# Reshaping a nanobody against replication protein A

The target is replication protein A from Methanococcus maripaludis, possibly a single domain of it: MNYKISELMPNLSGTINAEVVAAYPKKEFSRKDGTKGQLKSLFLKDDTGSIRGTLWNELADFEVKKGDIAEVSGYVKQGYSGLEISVDNIGIIEKSLEHHHHHH

The starting binder is a nanobody: QVQLQESGGGLVQAGGSLRLSCAASGSTSRIRAMGWYRQAPGKQRELVAVIVSSGTDYADSVKGRFTISRDNAKNTVYLQMDSLRPEDTAVYYCNALVLGVEPVNYWGQGTQVTVSS

Predicted starting complex, target first:
């Protein structure tokens, strides 16, 4: 089911269509068992609100940039600063409406 | 503020049905979403069903057996539970998401549902 961001509730699994307001650099982390993981944080918005999203492990390699319109599916959890979405699937619906090809 | 009162829990045999009700009172005009959660002994609380302006959604474990609905005139949300199984045994909590400067979730006290085999 597609949700508006302002409709998200704790422990909900769902899909949003959102603009990527920011895509932060990929980060590595160490787990308790000594293995490495990676993540990429996104800041997402629609016409009703905004939410932070996290792309875990192999999803952190997904190419996404500011201005993309994305379909994001995942699990909503209560984070330190409010609700967050732990992303389990992402796709680009639309590249930025303005192509920033400023070679000319 | 918003207060939530659940009712309709009880003991039922497997395959049976129950209907839970959650009456909302207080400042209900800013309710954005309502839902049912459940918590079984020794388990984390899980979402069961949600009703928002865009529609309804369900946990996979209850799809096709449970139906959430709302009577806006009574500020009441319902959970119709059919084909009940022993694993549905839990305390069921109503939740309302209320918009304001920051969104706030309000919880009811819970109602026990026990499904015997």

Numbering runs sequentially along each chain, without an antibody scheme. All structures here are computed, and every reported effect rests on a prediction model's interface score, with nothing measured.

The site lies near the target's N-terminus, where a short helix carrying Ser6 and Glu7 leads into a loop with Met9 and Pro10. At the start, the binder's CDR1 meets that helix, CDR2 reaches the target's Met1, Tyr3 and Glu7, and CDR3 joins framework Tyr37 around the target's Met9 and Pro10.

Each candidate carries one or two replacements and is compared with the template, the best design so far. Replaced residues always belong to the binder.

## Asparagine 95 to leucine

Changing asparagine 95 to leucine in CDR3 gives a better predicted binder, which becomes the template. Both side chains rest against the target's Met9, but leucine offers it a fully nonpolar surface. That probably suits methionine better than an amide does, even though the binder's Tyr37 loses its own Met9 contact.

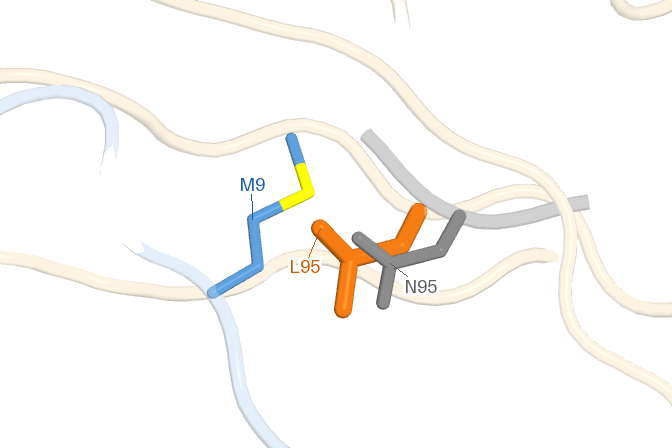
Asparagine 95 to leucine beside Met9, with the old side chain gray, the new one orange and the target's residues blue. Each close-up shows one of several predicted models, with close polar atoms joined by dashes; the description keeps to bonds found in a majority of the models.

## Aspartate 57 to isoleucine

Replacing aspartate 57 with isoleucine in CDR2 is expected to hurt badly, so aspartate stays. It touches the target's Met1 and hydrogen bonds to Tyr3. Isoleucine cannot make that bond, but the model finds no reliable pose for this candidate, leaving the cause uncertain.

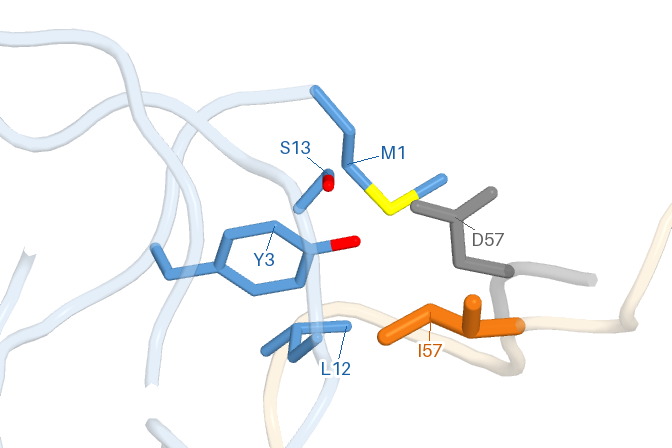
Aspartate 57 to isoleucine, with the target's Met1, Tyr3, Leu12 and Ser13.

## Glutamate 102 to proline

With glutamate 102 changed to proline in CDR3, the score is about level and the template stands. Neither residue holds a steady contact with the target. Two CDR2 contacts, to the target's Glu7 and Met1, disappear at little apparent cost.

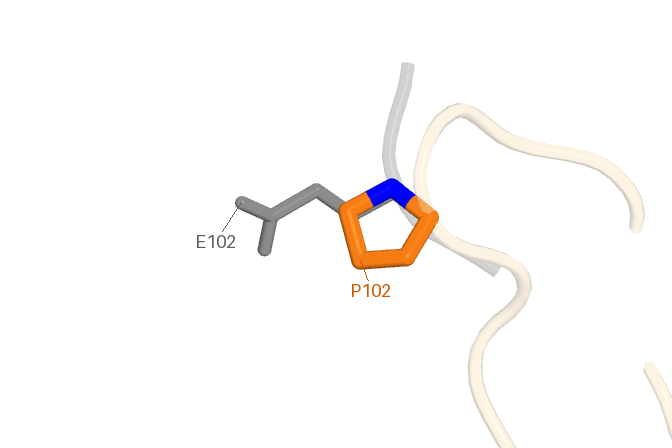
Glutamate 102 to proline, with no target residue near enough to draw.

## Asparagine 105 to serine

The CDR3 replacement of asparagine 105 to serine is superior by the score and is carried forward. Asparagine only grazes the target's Pro10, and serine has no lasting contact. The binder's Tyr37 regains the target's Met9 while Asp57 lets go of Met1, so the smaller side chain may allow the framework to settle more snugly.

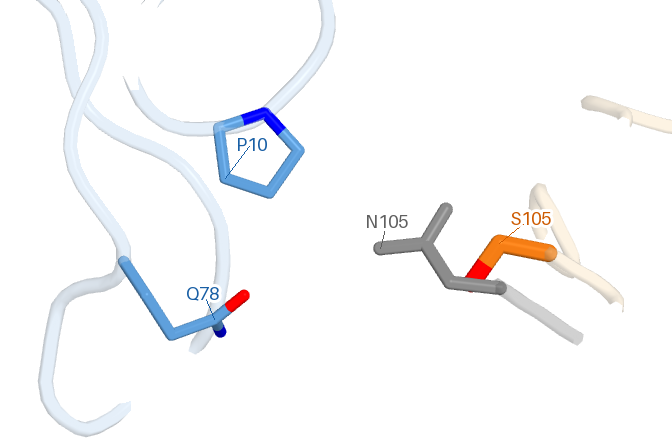
Asparagine 105 to serine, with the target's Pro10 and Gln78.

## Valine 101 to alanine

Trimming valine 101 to alanine makes no real difference in silico and is not kept. Neither side chain at this CDR3 position engages the target consistently, so there is little to lose.

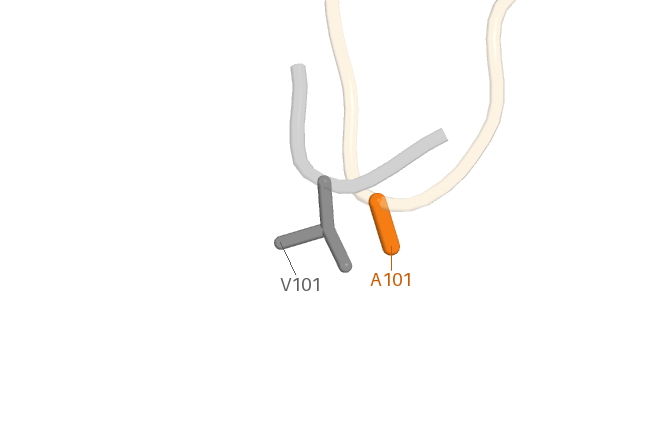
Valine 101 to alanine, with no target residue within drawing range.

## Serine 54 to lysine

Serine 54 to lysine, in CDR2, yields a comparable predicted binder, and serine remains. Both merely brush the target's Met1 and Asn2, so the added charge seems to find no partner. Elsewhere, the binder's Val50 loses the target's Leu12, and Ser53 loses a backbone hydrogen bond to Glu7.

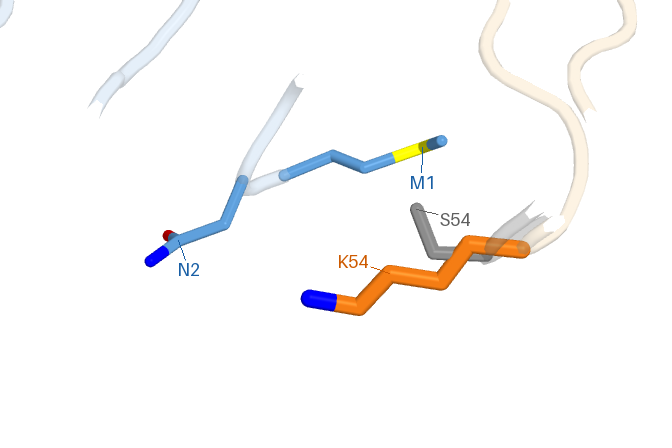
Serine 54 to lysine beside the target's Met1 and Asn2.

## Leucine 95 to valine

Shortening leucine 95 to valine produces a much poorer predicted binder, so leucine is retained. Leucine sits firmly against the target's Met9, which valine hardly reaches. Being hydrophobic is apparently not enough without the length to span the gap.

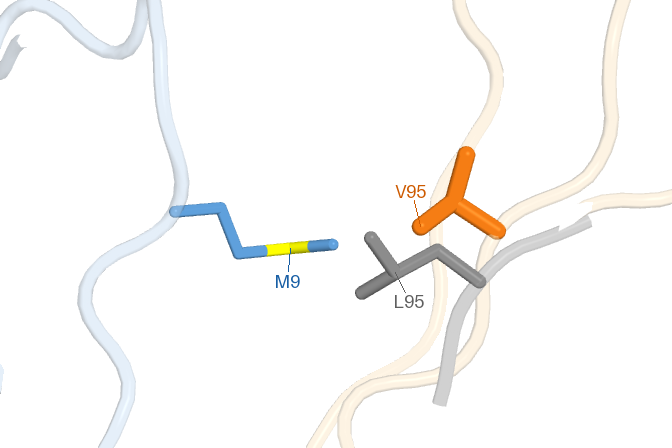
Leucine 95 to valine beside the target's Met9.

## Leucine 97 to glycine and glutamate 102 to proline

Together, leucine 97 to glycine and glutamate 102 to proline outperform the template by a wide margin in silico, and both are adopted. Glycine gives up leucine's contacts with the target's Glu7 and Met9, while Pro102 lies against the target's Gly82 and Leu83, where glutamate had no steady partner.

The interface rearranges around them. The binder's Pro103 gains the target's Ile5, Leu95 gains Pro10, and Ala33 gains Met9. The binder's Arg32 loses its hydrogen bond to Ser6 and its salt bridge with Glu7.

Proline alone was neutral on an earlier template, so glycine's small size and flexibility may let CDR3 bring the ring to the target. Glycine is not tested alone, however, and the gain belongs to the pair.

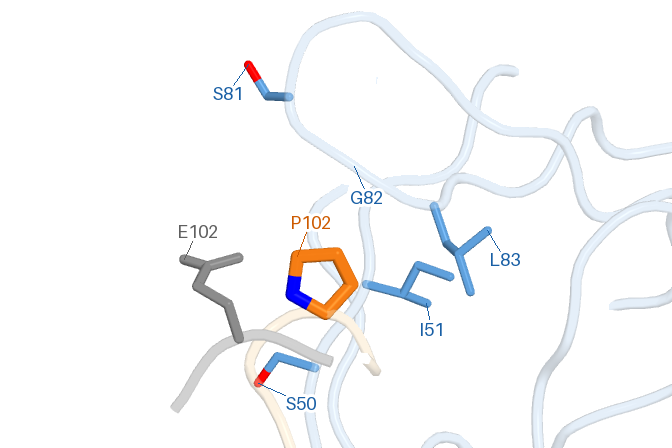
Glutamate 102 to proline, with the old binder laid onto the new pose, near the target's Ser50, Ile51, Ser81, Gly82 and Leu83.

## Leucine 99 to proline

Leucine 99 to proline, also in CDR3, is expected to help and joins the template. Leucine only skims the target's Ser6 and Thr48, whereas proline nestles against Ser6. Its ring may also steady the loop by restricting the backbone. The target's Met9 meanwhile trades the binder's Ala33 for Tyr37.

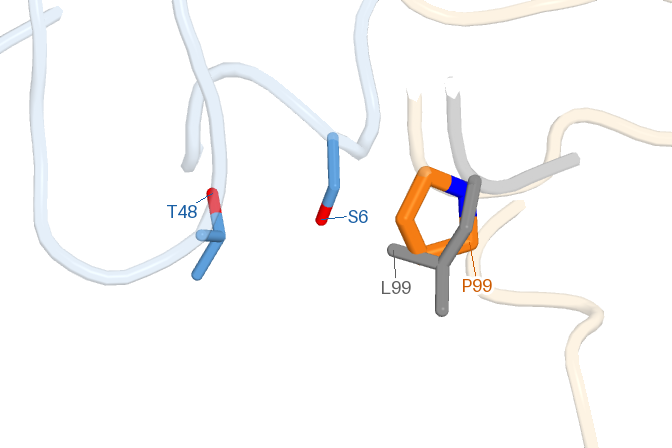
Leucine 99 to proline, with the target's Ser6 and Thr48.

## Glycine 55 to proline

In CDR2, glycine 55 to proline is far inferior by the score and is dropped. Proline makes fuller contact with the target's Met1 than glycine does, but the binder's Ser53 loses its hydrogen bond to Glu7. The loop may need a backbone shape that glycine allows and proline forbids.

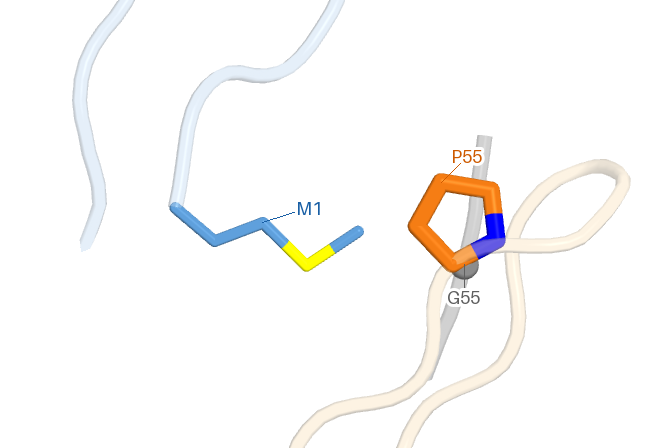
Glycine 55 to proline beside the target's Met1.

## Valine 52 to histidine

The candidate with valine 52 changed to histidine performs about equally in silico, and valine stays. Histidine keeps this CDR2 position's contacts with the target's Tyr3 and Glu7, adds Met1 and hydrogen bonds to Glu7. The binder's Ser53 and Asp57 gain hydrogen bonds too. These extra contacts do not explain the flat result.

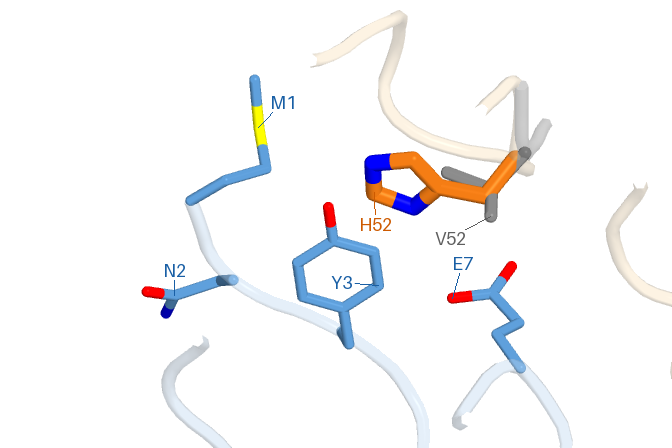
Valine 52 to histidine, with the target's Met1, Asn2, Tyr3 and Glu7.

## Serine 54 to leucine

Serine 54 to leucine is expected neither to help nor to hurt, and the template is unchanged. Serine lightly touches the target's Met1 and Asn2, and leucine only Met1. As with lysine, the position seems too peripheral for its chemistry to matter much.

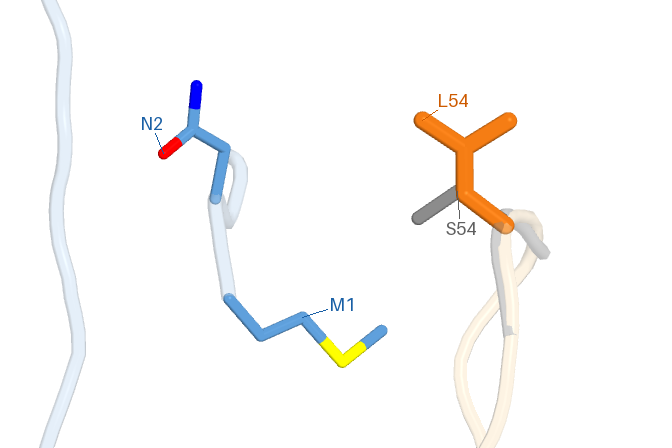
Serine 54 to leucine beside the target's Met1 and Asn2.

## Leucine 95 to glutamate

Swapping leucine 95 to glutamate underperforms in silico and is set aside. Glutamate still reaches the target's Met9 but loses Pro10, and it puts a charge against a nonpolar patch. With asparagine and valine, this suggests the position needs both reach and hydrophobicity.

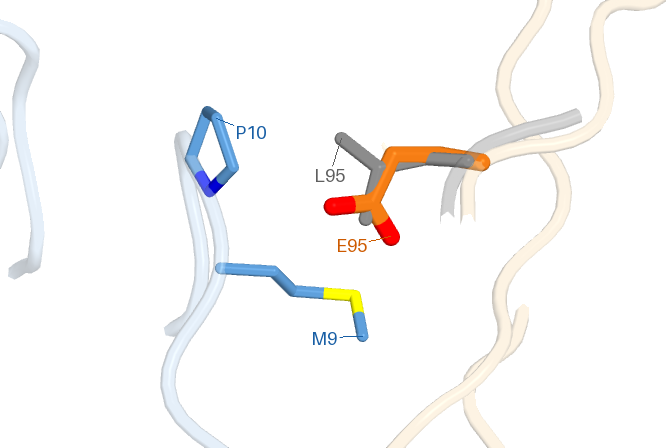
Leucine 95 to glutamate, with the target's Met9 and Pro10.

## Proline 99 to leucine and serine 105 to asparagine

Reverting proline 99 to leucine and serine 105 to asparagine gives a far poorer predicted binder, and neither reversion is kept. Leucine loosens the contact with the target's Ser6. Asparagine presses on the target's Pro10, which serine only grazes, so closer contact there does not rescue the pair. The loss cannot be divided between them, though it agrees with the earlier single replacements.

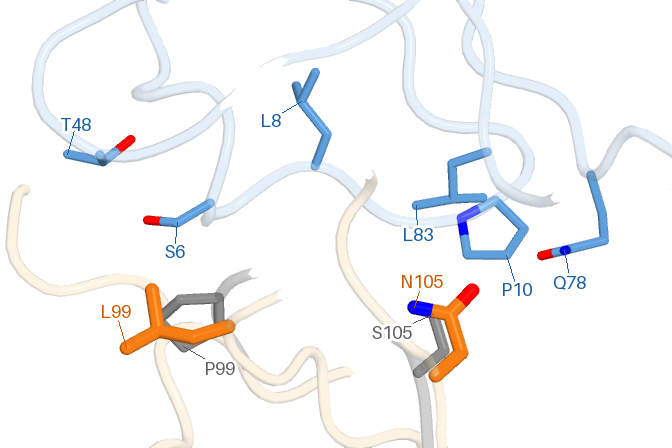
Serine 105 to asparagine and proline 99 to leucine, with target residues including Ser6, Pro10, Thr48 and Leu83.

## Aspartate 57 to asparagine and proline 102 to tyrosine

Combining aspartate 57 to asparagine with proline 102 to tyrosine is expected to hurt severely, and the template stands. Asn57 hydrogen bonds to the target's Tyr3, which aspartate now hardly touches. Tyr102 meets the target's Ser81 in place of Gly82 and Leu83.

The binder's Tyr37 and Leu95 both lose the target's Pro10, and Pro103 loses Ile5, while CDR2 gains hydrogen bonds to Glu7. A bulky tyrosine displacing CDR3 is plausible, but this candidate cannot separate the two replacements.

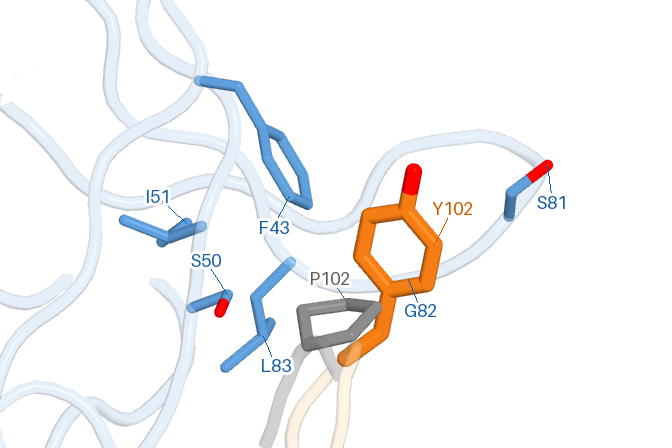
Proline 102 to tyrosine, with target residues including Phe43, Ser81, Gly82 and Leu83.

## Proline 102 to alanine

On its own, proline 102 to alanine is markedly inferior by the score, so proline stays. Alanine loses the target's Leu83 and scarcely reaches Gly82. The binder's Pro103 also leaves the target's Ile5 and Ser6, and Leu95 leaves Pro10. New CDR2 hydrogen bonds to Glu7 do not compensate. In this version of CDR3, proline appears both to supply a contact and to position its neighbors.

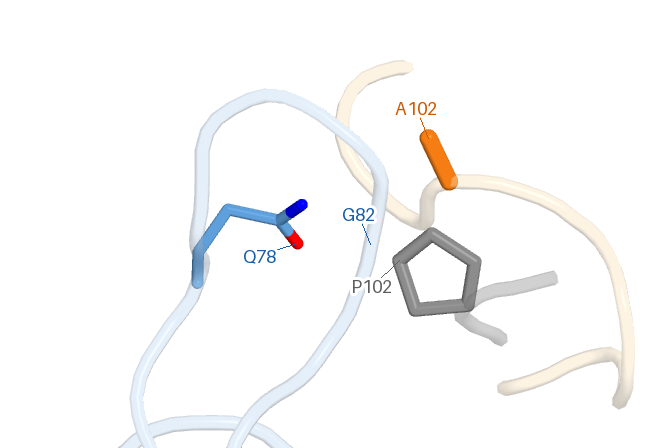
Proline 102 to alanine, with the old binder laid onto the new pose, near the target's Gln78 and Gly82.

## Aspartate 57 to phenylalanine

Aspartate 57 to phenylalanine scores much like the template and is not adopted. Marginal contacts with the target's Met1 and Tyr3 become marginal ones with Tyr3 and Leu12, and the binder's Val101 picks up the target's Ser50. Aspartate is therefore dispensable here. Isoleucine's earlier result may reflect its branched shape or the different template.

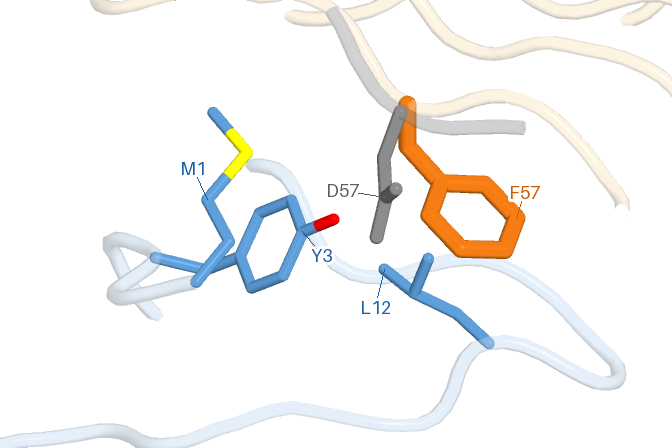
Aspartate 57 to phenylalanine, with the target's Met1, Tyr3 and Leu12.

## The resulting design

The best design overall carries Leu95, Gly97, Pro99, Pro102 and Ser105, all in CDR3: QVQLQESGGGLVQAGGSLRLSCAASGSTSRIRAMGWYRQAPGKQRELVAVIVSSGTDYADSVKGRFTISRDNAKNTVYLQMDSLRPEDTAVYYCLAGVPGVPPVSYWGQGTQVTVSS

It is a far better predicted binder than the starting nanobody, and its interface is modelled with confidence.

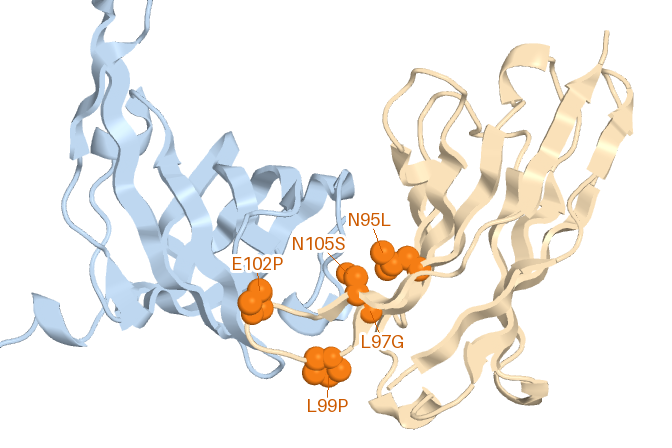
The whole final complex, with the target pale blue, the binder pale orange and side chains that differ from the start as orange spheres.

## What this target wants

The predictions favor nonpolar cover for the target's Met9 and Pro10. The binder's Leu95 provides it with Tyr37, which also hydrogen bonds to the Pro10 backbone. Alongside them, the binder's Val50 meets Met9 and Leu47 meets Asn11 and Leu12. Shorter, polar or charged residues at position 95 all fare worse.

They also favor a proline-rich CDR3, with Pro99 against the target's Ser6, Pro102 against Gly82 and Leu83, and Pro103 against Ile5 and Ser6. Keep Pro102 together with Gly97, and prefer the small serine to asparagine at 105.

In CDR2, the favored arrangement has Val52 against the target's Tyr3 and Glu7, and Ser53 hydrogen bonded to Glu7. Avoid proline at 55 and be wary of isoleucine at 57. Binder positions 52, 54 and 101 tolerate the replacements tried, and additional hydrogen bonds to the target's Glu7 bring no evident gain in predicted binding.